Client: The target is a DUF6916 domain-containing protein from Pleioneaceae, and the site spans several of its strands and neighboring loops. The binder is a nanobody, numbered sequentially rather than by an antibody scheme.

Target sequence: MEKFNYQTLKSMQGEKLTLKNSDDTQVELTVDEISTTQAHDDKREAFSVLLSGDKETPLAQGTYQINHQSFGEVSLFMSPNSETEYEIIINRELQE

Starting nanobody: QVQLVQSGGGLVQAGGSLRLSCAASVRIDRFTILGWYRQAPGKQRELVADIYHRDYTQYADSGKGRFTISRDNAKNTVYLQMNRLKPEDTAVYYCHAINKMDPAEEAWGQGTQVTVSS

Computed backbone of the complex, before any changes:
């Protein structure tokens, strides 16, 4: 979770993530866009990750296990914005 | 506390139609995802339909082409129109609301029985 951060995801535009649901079915989504919100600052990480997928394999809202060598494996809520676009939202306090 | 209050269920003959309603105690535009689930006796609760931001919708295969989810923000209500009902649609139906900005903030309706007689 700590490695799933704005700077890491910003460096990953165009890369593919592996996602699993509870049935161990794997899908790949492509990292499209990473955007901060107004709450994002040196004390709080607040950003949105947009992912793209295949129109023929739509995914529903839910918590997915997401894997990439840059951050390992995390469990995060993801929801569709359309047949091909998905969003993960991060909003957390940074420890210091 | 958010309350979702359901209505519109009941007994109907196969081939008939019902519209389920779910009214929220707060503005429903607070929720980014609204949906309907169902649970038949001895089965797990399963998704029927979701409606997302900008009215993107998804349907389970069991109701695709027969069921329509919609919302009316002015009435704080989400609907499930069910046409060409089959006995296999018999279940308790639950409305569901979640905010993707804070997924721990979710609400469920009390459930409404739909019974489809052959």

How do they meet?

Consultant: Every structure and change in binding here is a computer prediction, with no laboratory measurement behind it. The nanobody's Ile33 in CDR1, with Ile98, Lys100 and Pro103 in CDR3, gathers around target Phe77. In CDR2, Tyr52 and Tyr56 lie against target Pro80. Each variant is compared with the baseline, the best design so far.

Client: What do Y52L and I98M do?

Consultant: They come out behind in the prediction. Tyr52 rests on target Gln61 and Pro80 and hydrogen-bonds to the Gln61 backbone, whereas leucine keeps only Pro80. Met98 merely grazes target Phe77, which isoleucine packs against. Either loss could matter.

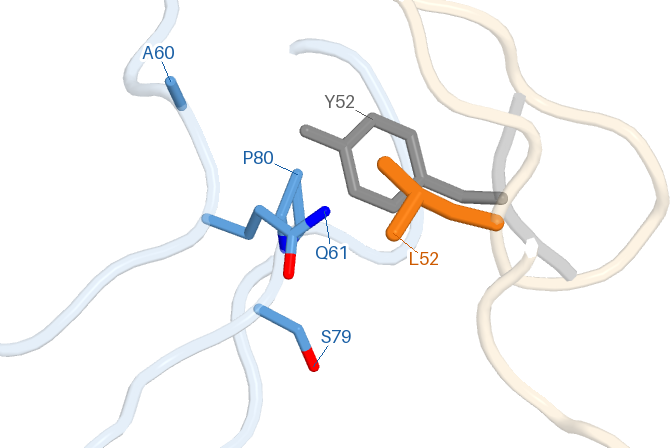
Y52L is shown near target Gln61 and Pro80, with the old side chain gray, the new one orange and target residues blue. Each close-up shows one of several predicted models, with close polar atoms joined by dashes; only those that persist from model to model count as bonds in the text.

Client: How about I33F, Y52E, Y56F and K100R?

Consultant: The calculation strongly disfavors them and yields no reliable pose. In the baseline, Lys100 forms a salt bridge with target Glu87, and Ile33 sits against target Gln61 and Phe77. Bulkier replacements may not fit, but four substitutions leave the cause open.

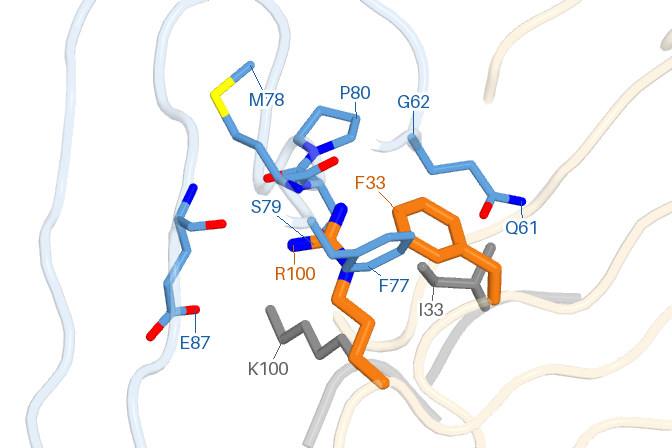
K100R and I33F are laid onto the baseline pose beside target Gln61, Phe77 and Glu87.

Client: And I33P with Y52W?

Consultant: That variant is expected to be a much weaker binder. Both original residues touch target Gln61, and the new contacts are uncertain. Proline might distort CDR1, or tryptophan might crowd the interface.

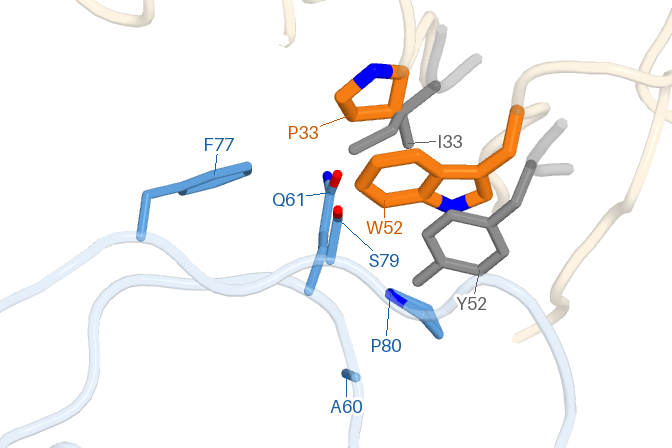
Y52W and I33P appear with target Gln61, Phe77 and Pro80.

Client: What about D50P, Y52I, Y56L and P103N?

Consultant: The predicted effect is negative, and the pose shifts. Tyr56 lies along the target from Pro80 to Glu83, but leucine reaches only Pro80. Ile52 loses target Gln61 and Asn103 leaves target Phe77, while position 50 remains marginal. The two aromatic rings probably cover this surface better than branched aliphatic chains.

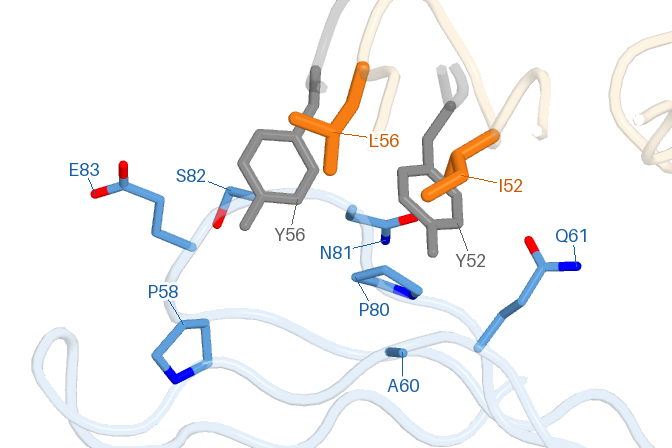
Y56L and Y52I are shown with target Gln61 and Pro80 through Glu83.

Client: What happens with I98V and D102Y?

Consultant: This CDR3 pair comes out ahead in the prediction and becomes the baseline. Valine, a carbon smaller, still packs against target Phe77. Tyr102 just brushes target Asn91, where aspartate has no lasting contact. These small differences don't explain the gain or show which substitution supplies it.

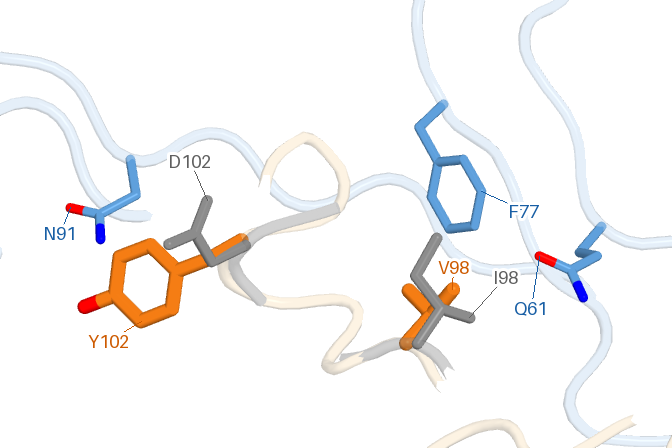
I98V and D102Y appear beside target Phe77 and Asn91.

Client: How do T32I, Y52F and M101E fare?

Consultant: They are predicted to destabilize the complex. Ile32 gains packing against target Phe77 and Ser79, Phe52 lacks the hydroxyl that bonds to target Gln61, and Glu101 trades target Ile89 for a hydrogen bond to Asn91. The nanobody shifts, bringing its His53 and Arg54 to target Glu87 but breaking its hydrogen bonds from Tyr37 and Gln58. In this setting, the gains apparently don't cover the losses.

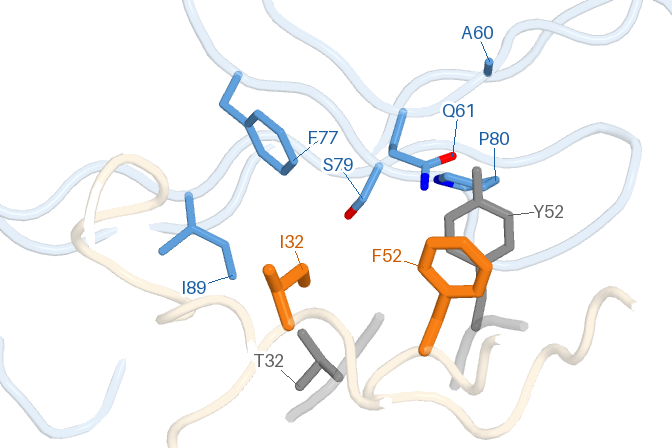
Y52F and T32I are drawn with target Gln61, Phe77, Ser79 and Pro80.

Client: And L34M, N99S and M101E?

Consultant: They fall far behind in the prediction, with no dependable placement. Of the original residues, only Met101 steadily touches the target, at Ile89. The other two might shape their loops, but the contacts don't account for so large a drop.

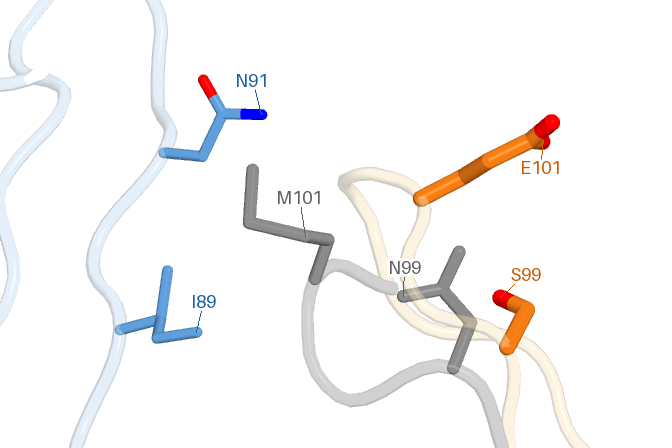
M101E and N99S are overlaid on the baseline pose near target Ile89 and Asn91.

Client: What is the effect of I33S, Y56S and P103F?

Consultant: The predicted effect is strongly negative, and the pose is unresolved. Ile33 and Pro103 normally meet target Phe77, and Tyr56 covers the target loop after Pro80. Two small, polar serines plausibly remove too much packing surface.

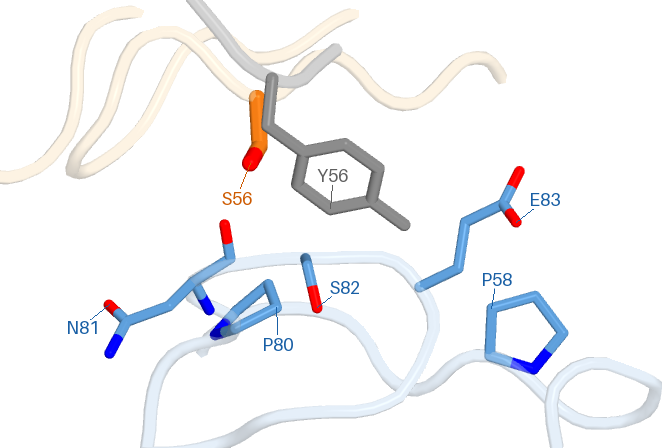
Y56S is laid onto the baseline pose beside target Pro80 through Glu83.

Client: What about I33T with D50N?

Consultant: The prediction is essentially unchanged, so the baseline stays. Thr33 gives up target Phe77 but gains a hydrogen bond to target Gln61. Meanwhile, Asn50 loses the bond that Asp50 makes to that glutamine in this baseline, and the nanobody's Tyr37 loses its own. The changes may roughly cancel.

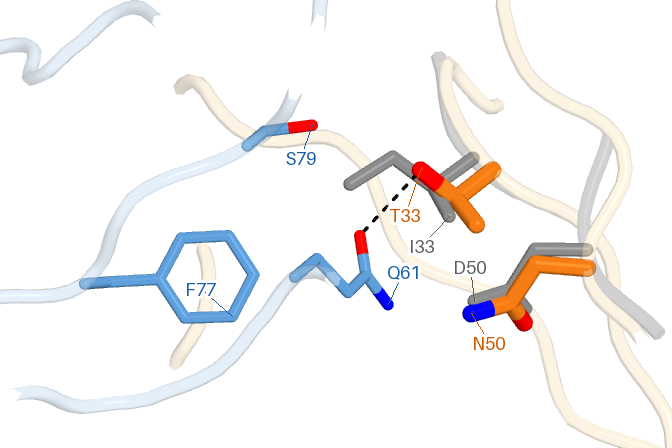
I33T and D50N appear with target Gln61, Phe77 and Ser79.

Client: How about Y56I, Q58W and V98W?

Consultant: They are predicted to destabilize the complex severely, leaving no trustworthy pose. They replace the ring on target Pro80, a hydrogen-bond partner of the target's Leu59 backbone, and the small side chain against target Phe77. Tryptophan may be too large at either position.

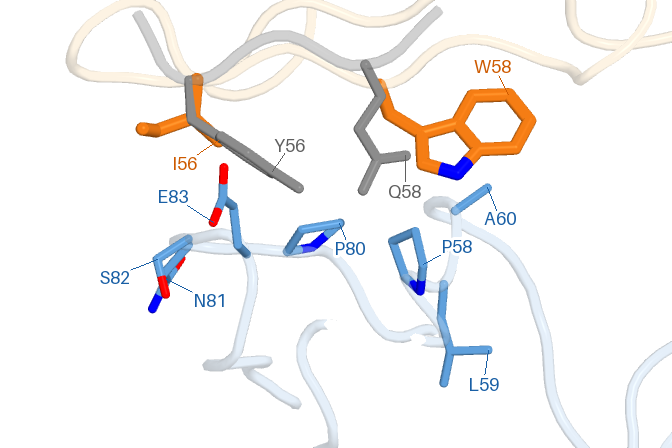
Y56I and Q58W are shown near target Leu59 and Pro80 through Glu83.

Client: And I33Y, K100N and Y102W?

Consultant: A much weaker binder is expected, and its contacts can't be assigned. Baseline Lys100 hydrogen-bonds to target Asn81, pairs with Glu87 and lies against Ile89. Short, neutral asparagine cannot form that salt bridge, and Tyr33 may crowd target Phe77. Tyr102 has little contact to lose.

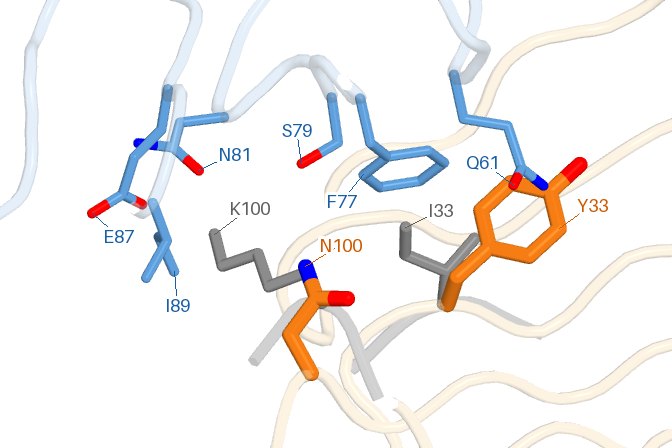
K100N and I33Y are overlaid on the baseline pose with target Phe77, Asn81, Glu87 and Ile89.

Client: What do H53M and Y56F give?

Consultant: This CDR2 pair is heavily disfavored by the calculation, and no clear pose emerges. His53 only skims target Asn81, and phenylalanine keeps the ring of Tyr56, so the old contacts offer little explanation. Either the histidine or the hydroxyl may matter more than it appears.

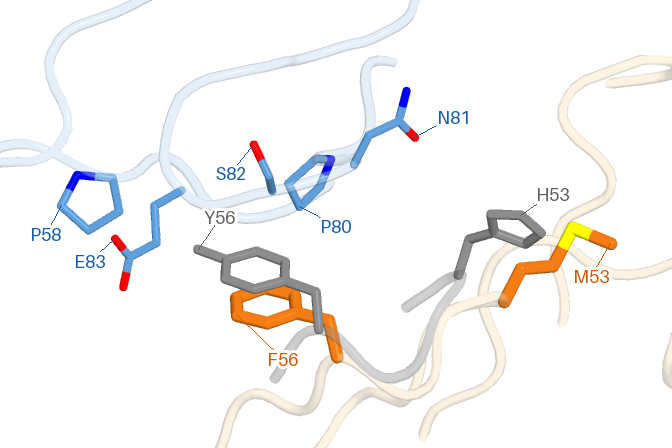
Y56F and H53M are drawn beside target Pro80, Asn81, Ser82 and Glu83.

Client: What about Y52V, Y56S and K100Y?

Consultant: That variant comes out far behind in the prediction. Its placement is uncertain, but it removes both rings that meet target Pro80 and the charge that pairs with target Glu87, probably undermining several anchors at once.

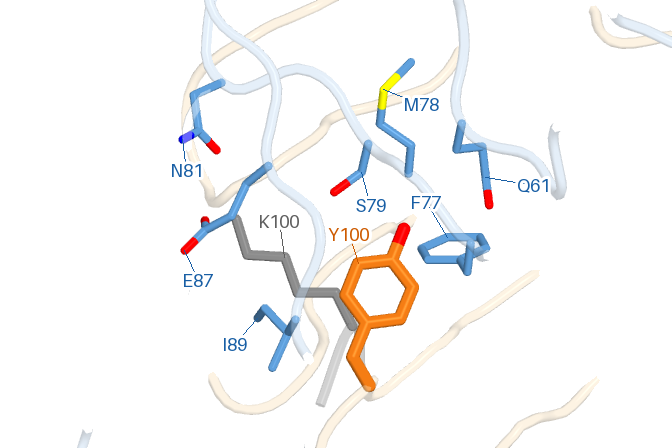
K100Y is laid onto the baseline pose near target Asn81, Glu87 and Ile89.

Client: And Y52F with P103A?

Consultant: The predicted effect is large and negative, without a settled pose. Phe52 cannot make tyrosine's hydrogen bond to target Gln61. Alanine replaces a proline that touches target Phe77 and may stiffen CDR3. Their contributions can't be separated.

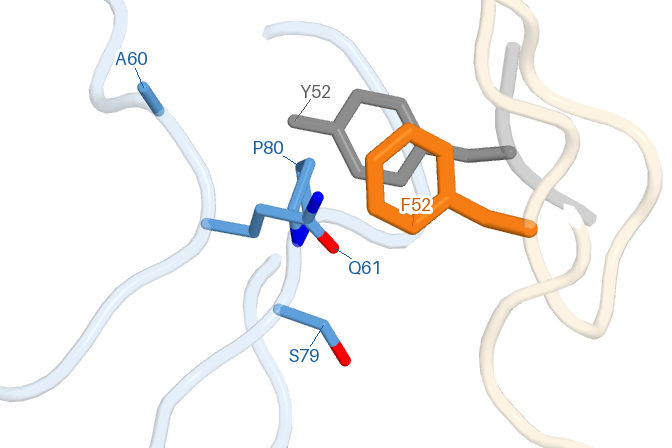
Y52F appears with target Ala60, Gln61, Ser79 and Pro80.

Client: How do Q58K, V98I, N99S and M101E fare?

Consultant: The calculation disfavors them sharply and gives no usable contacts. Gln58 normally bonds to the target's Leu59 backbone, Val98 meets target Phe77, and Met101 meets target Ile89. N99S and M101E also occur together in an earlier steep drop, which casts suspicion on the pair without isolating either.

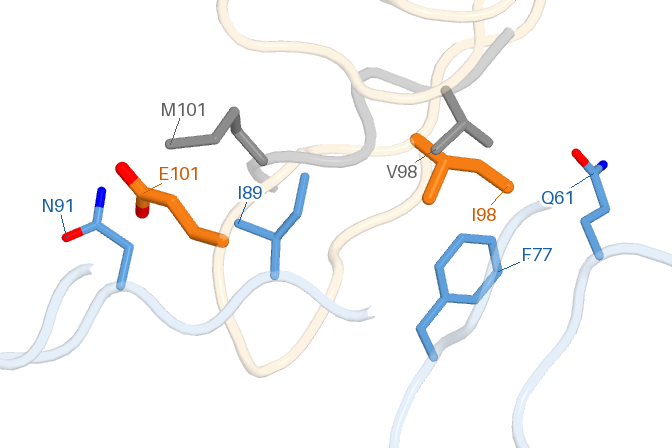
V98I and M101E are shown with target Phe77, Ile89 and Asn91.

Client: What about R30H, I33V and M101E?

Consultant: This variant is expected to be a stronger binder, and it becomes the baseline. Val33 keeps isoleucine's contacts with target Gln61 and Phe77. Glu101 rests on target Ile89, as methionine does, and adds a hydrogen bond to Asn91, so it may suit this partly greasy, partly polar patch. His30, like arginine, stays off the target. Elsewhere, the nanobody's Phe31 gains target Ile89, while its Pro103 leaves Phe77. No single substitution can take the credit.

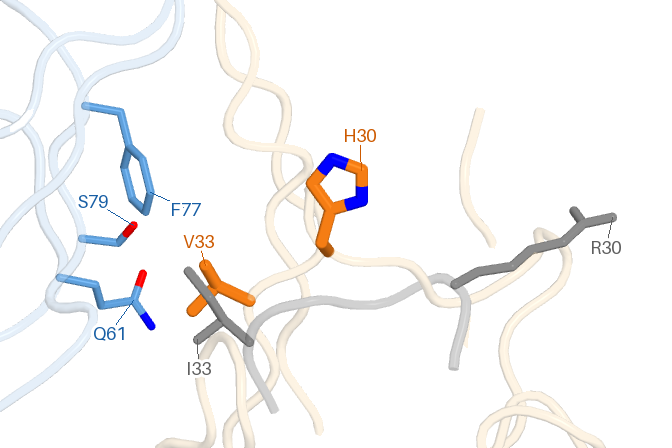
I33V and R30H are drawn with target Gln61, Phe77 and Ser79.

Client: And I28L, T32I, Y52F and A104Y?

Consultant: They are predicted to stabilize the complex, and all four join the baseline. Ala104 touches only target Phe77, while tyrosine also reaches Leu76 and hydrogen-bonds to the Ile89 backbone. Ile32 adds a contact with target Phe77 that threonine lacks. Phe52 loses its hydrogen bond but retains the ring's packing, and position 28 stays out of contact. The pose shifts, letting the nanobody's His53 bond to target Glu87. Fuller burial of the hydrophobic patch is a plausible reason for the gain.

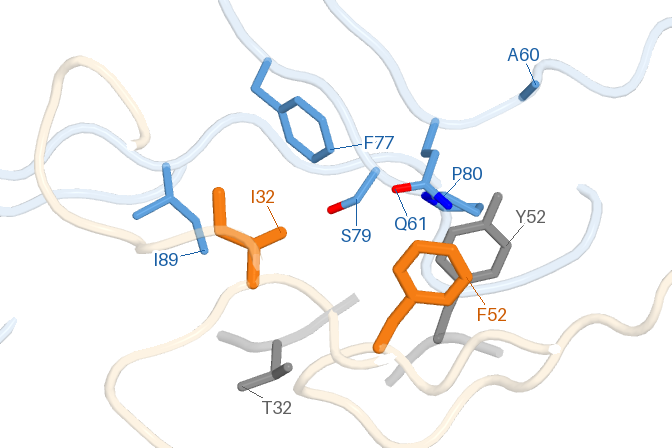
Y52F and T32I appear beside target Gln61, Phe77, Pro80 and Ile89.

Client: What happens with H30S and F31L?

Consultant: They come out about level in the prediction, and the baseline stays. Neither CDR1 position holds a steady contact with the target before or after, which fits the lack of effect.

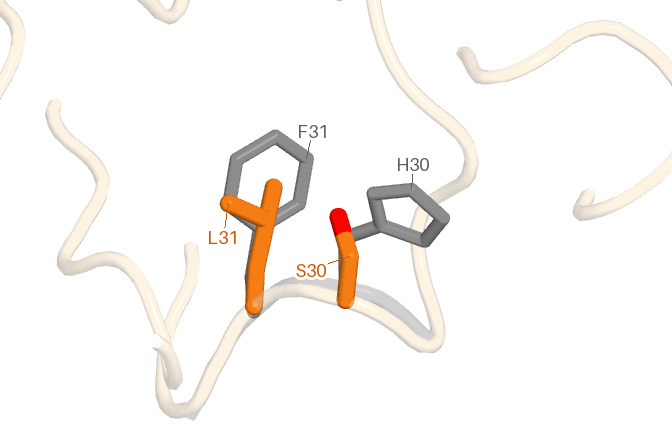
H30S and F31L are shown with no target residue near enough to draw.

Client: Which design is best overall?

Consultant: The one carrying I28L, R30H, T32I, I33V, Y52F, I98V, M101E, D102Y and A104Y. It comes out far ahead of the start in the prediction, with a confidently modelled interface.

Final nanobody: QVQLVQSGGGLVQAGGSLRLSCAASVRLDHFIVLGWYRQAPGKQRELVADIFHRDYTQYADSGKGRFTISRDNAKNTVYLQMNRLKPEDTAVYYCHAVNKEYPYEEAWGQGTQVTVSS

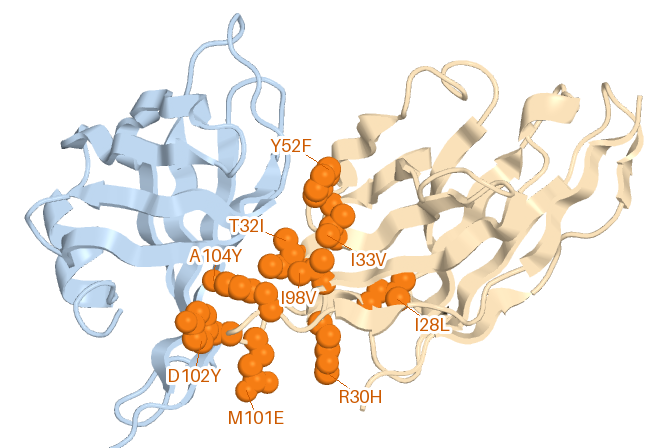
The whole final complex shows the target in pale blue and the binder in pale orange, with side chains that differ from the start as orange spheres.

Client: So what does this target want from a binder?

Consultant: The predictions favor hydrophobic cover for target Phe77, supplied by the binder's compact, branched Ile32, Val33 and Val98 and its aromatic Tyr104. In the final pose, binder Tyr102 lies against target Met1 and Leu76 and forms a backbone-to-backbone hydrogen bond with Asn91. Around target Pro80, aromatic rings are favored at binder positions 52 and 56, and the hydroxyl at 52 can be dispensable.

Polar partners complete the modelled interface. Binder Asp50 bonds to target Gln61, binder His53 and Arg54 engage target Glu87, and binder Glu101 forms a salt bridge with target Arg44. Binder Lys100 ends up packed against target Ile89.

Client: And what should a designer avoid?

Consultant: The predictions disfavor every variant that replaces binder Tyr56, Lys100 or Pro103, puts an aromatic residue, proline or serine at 33, or removes the ring at 52. Those substitutions always come with others, so treat them as cautions. Context matters too: T32I, Y52F and M101E come out behind as a trio, yet all three belong to the design the predictions favor most.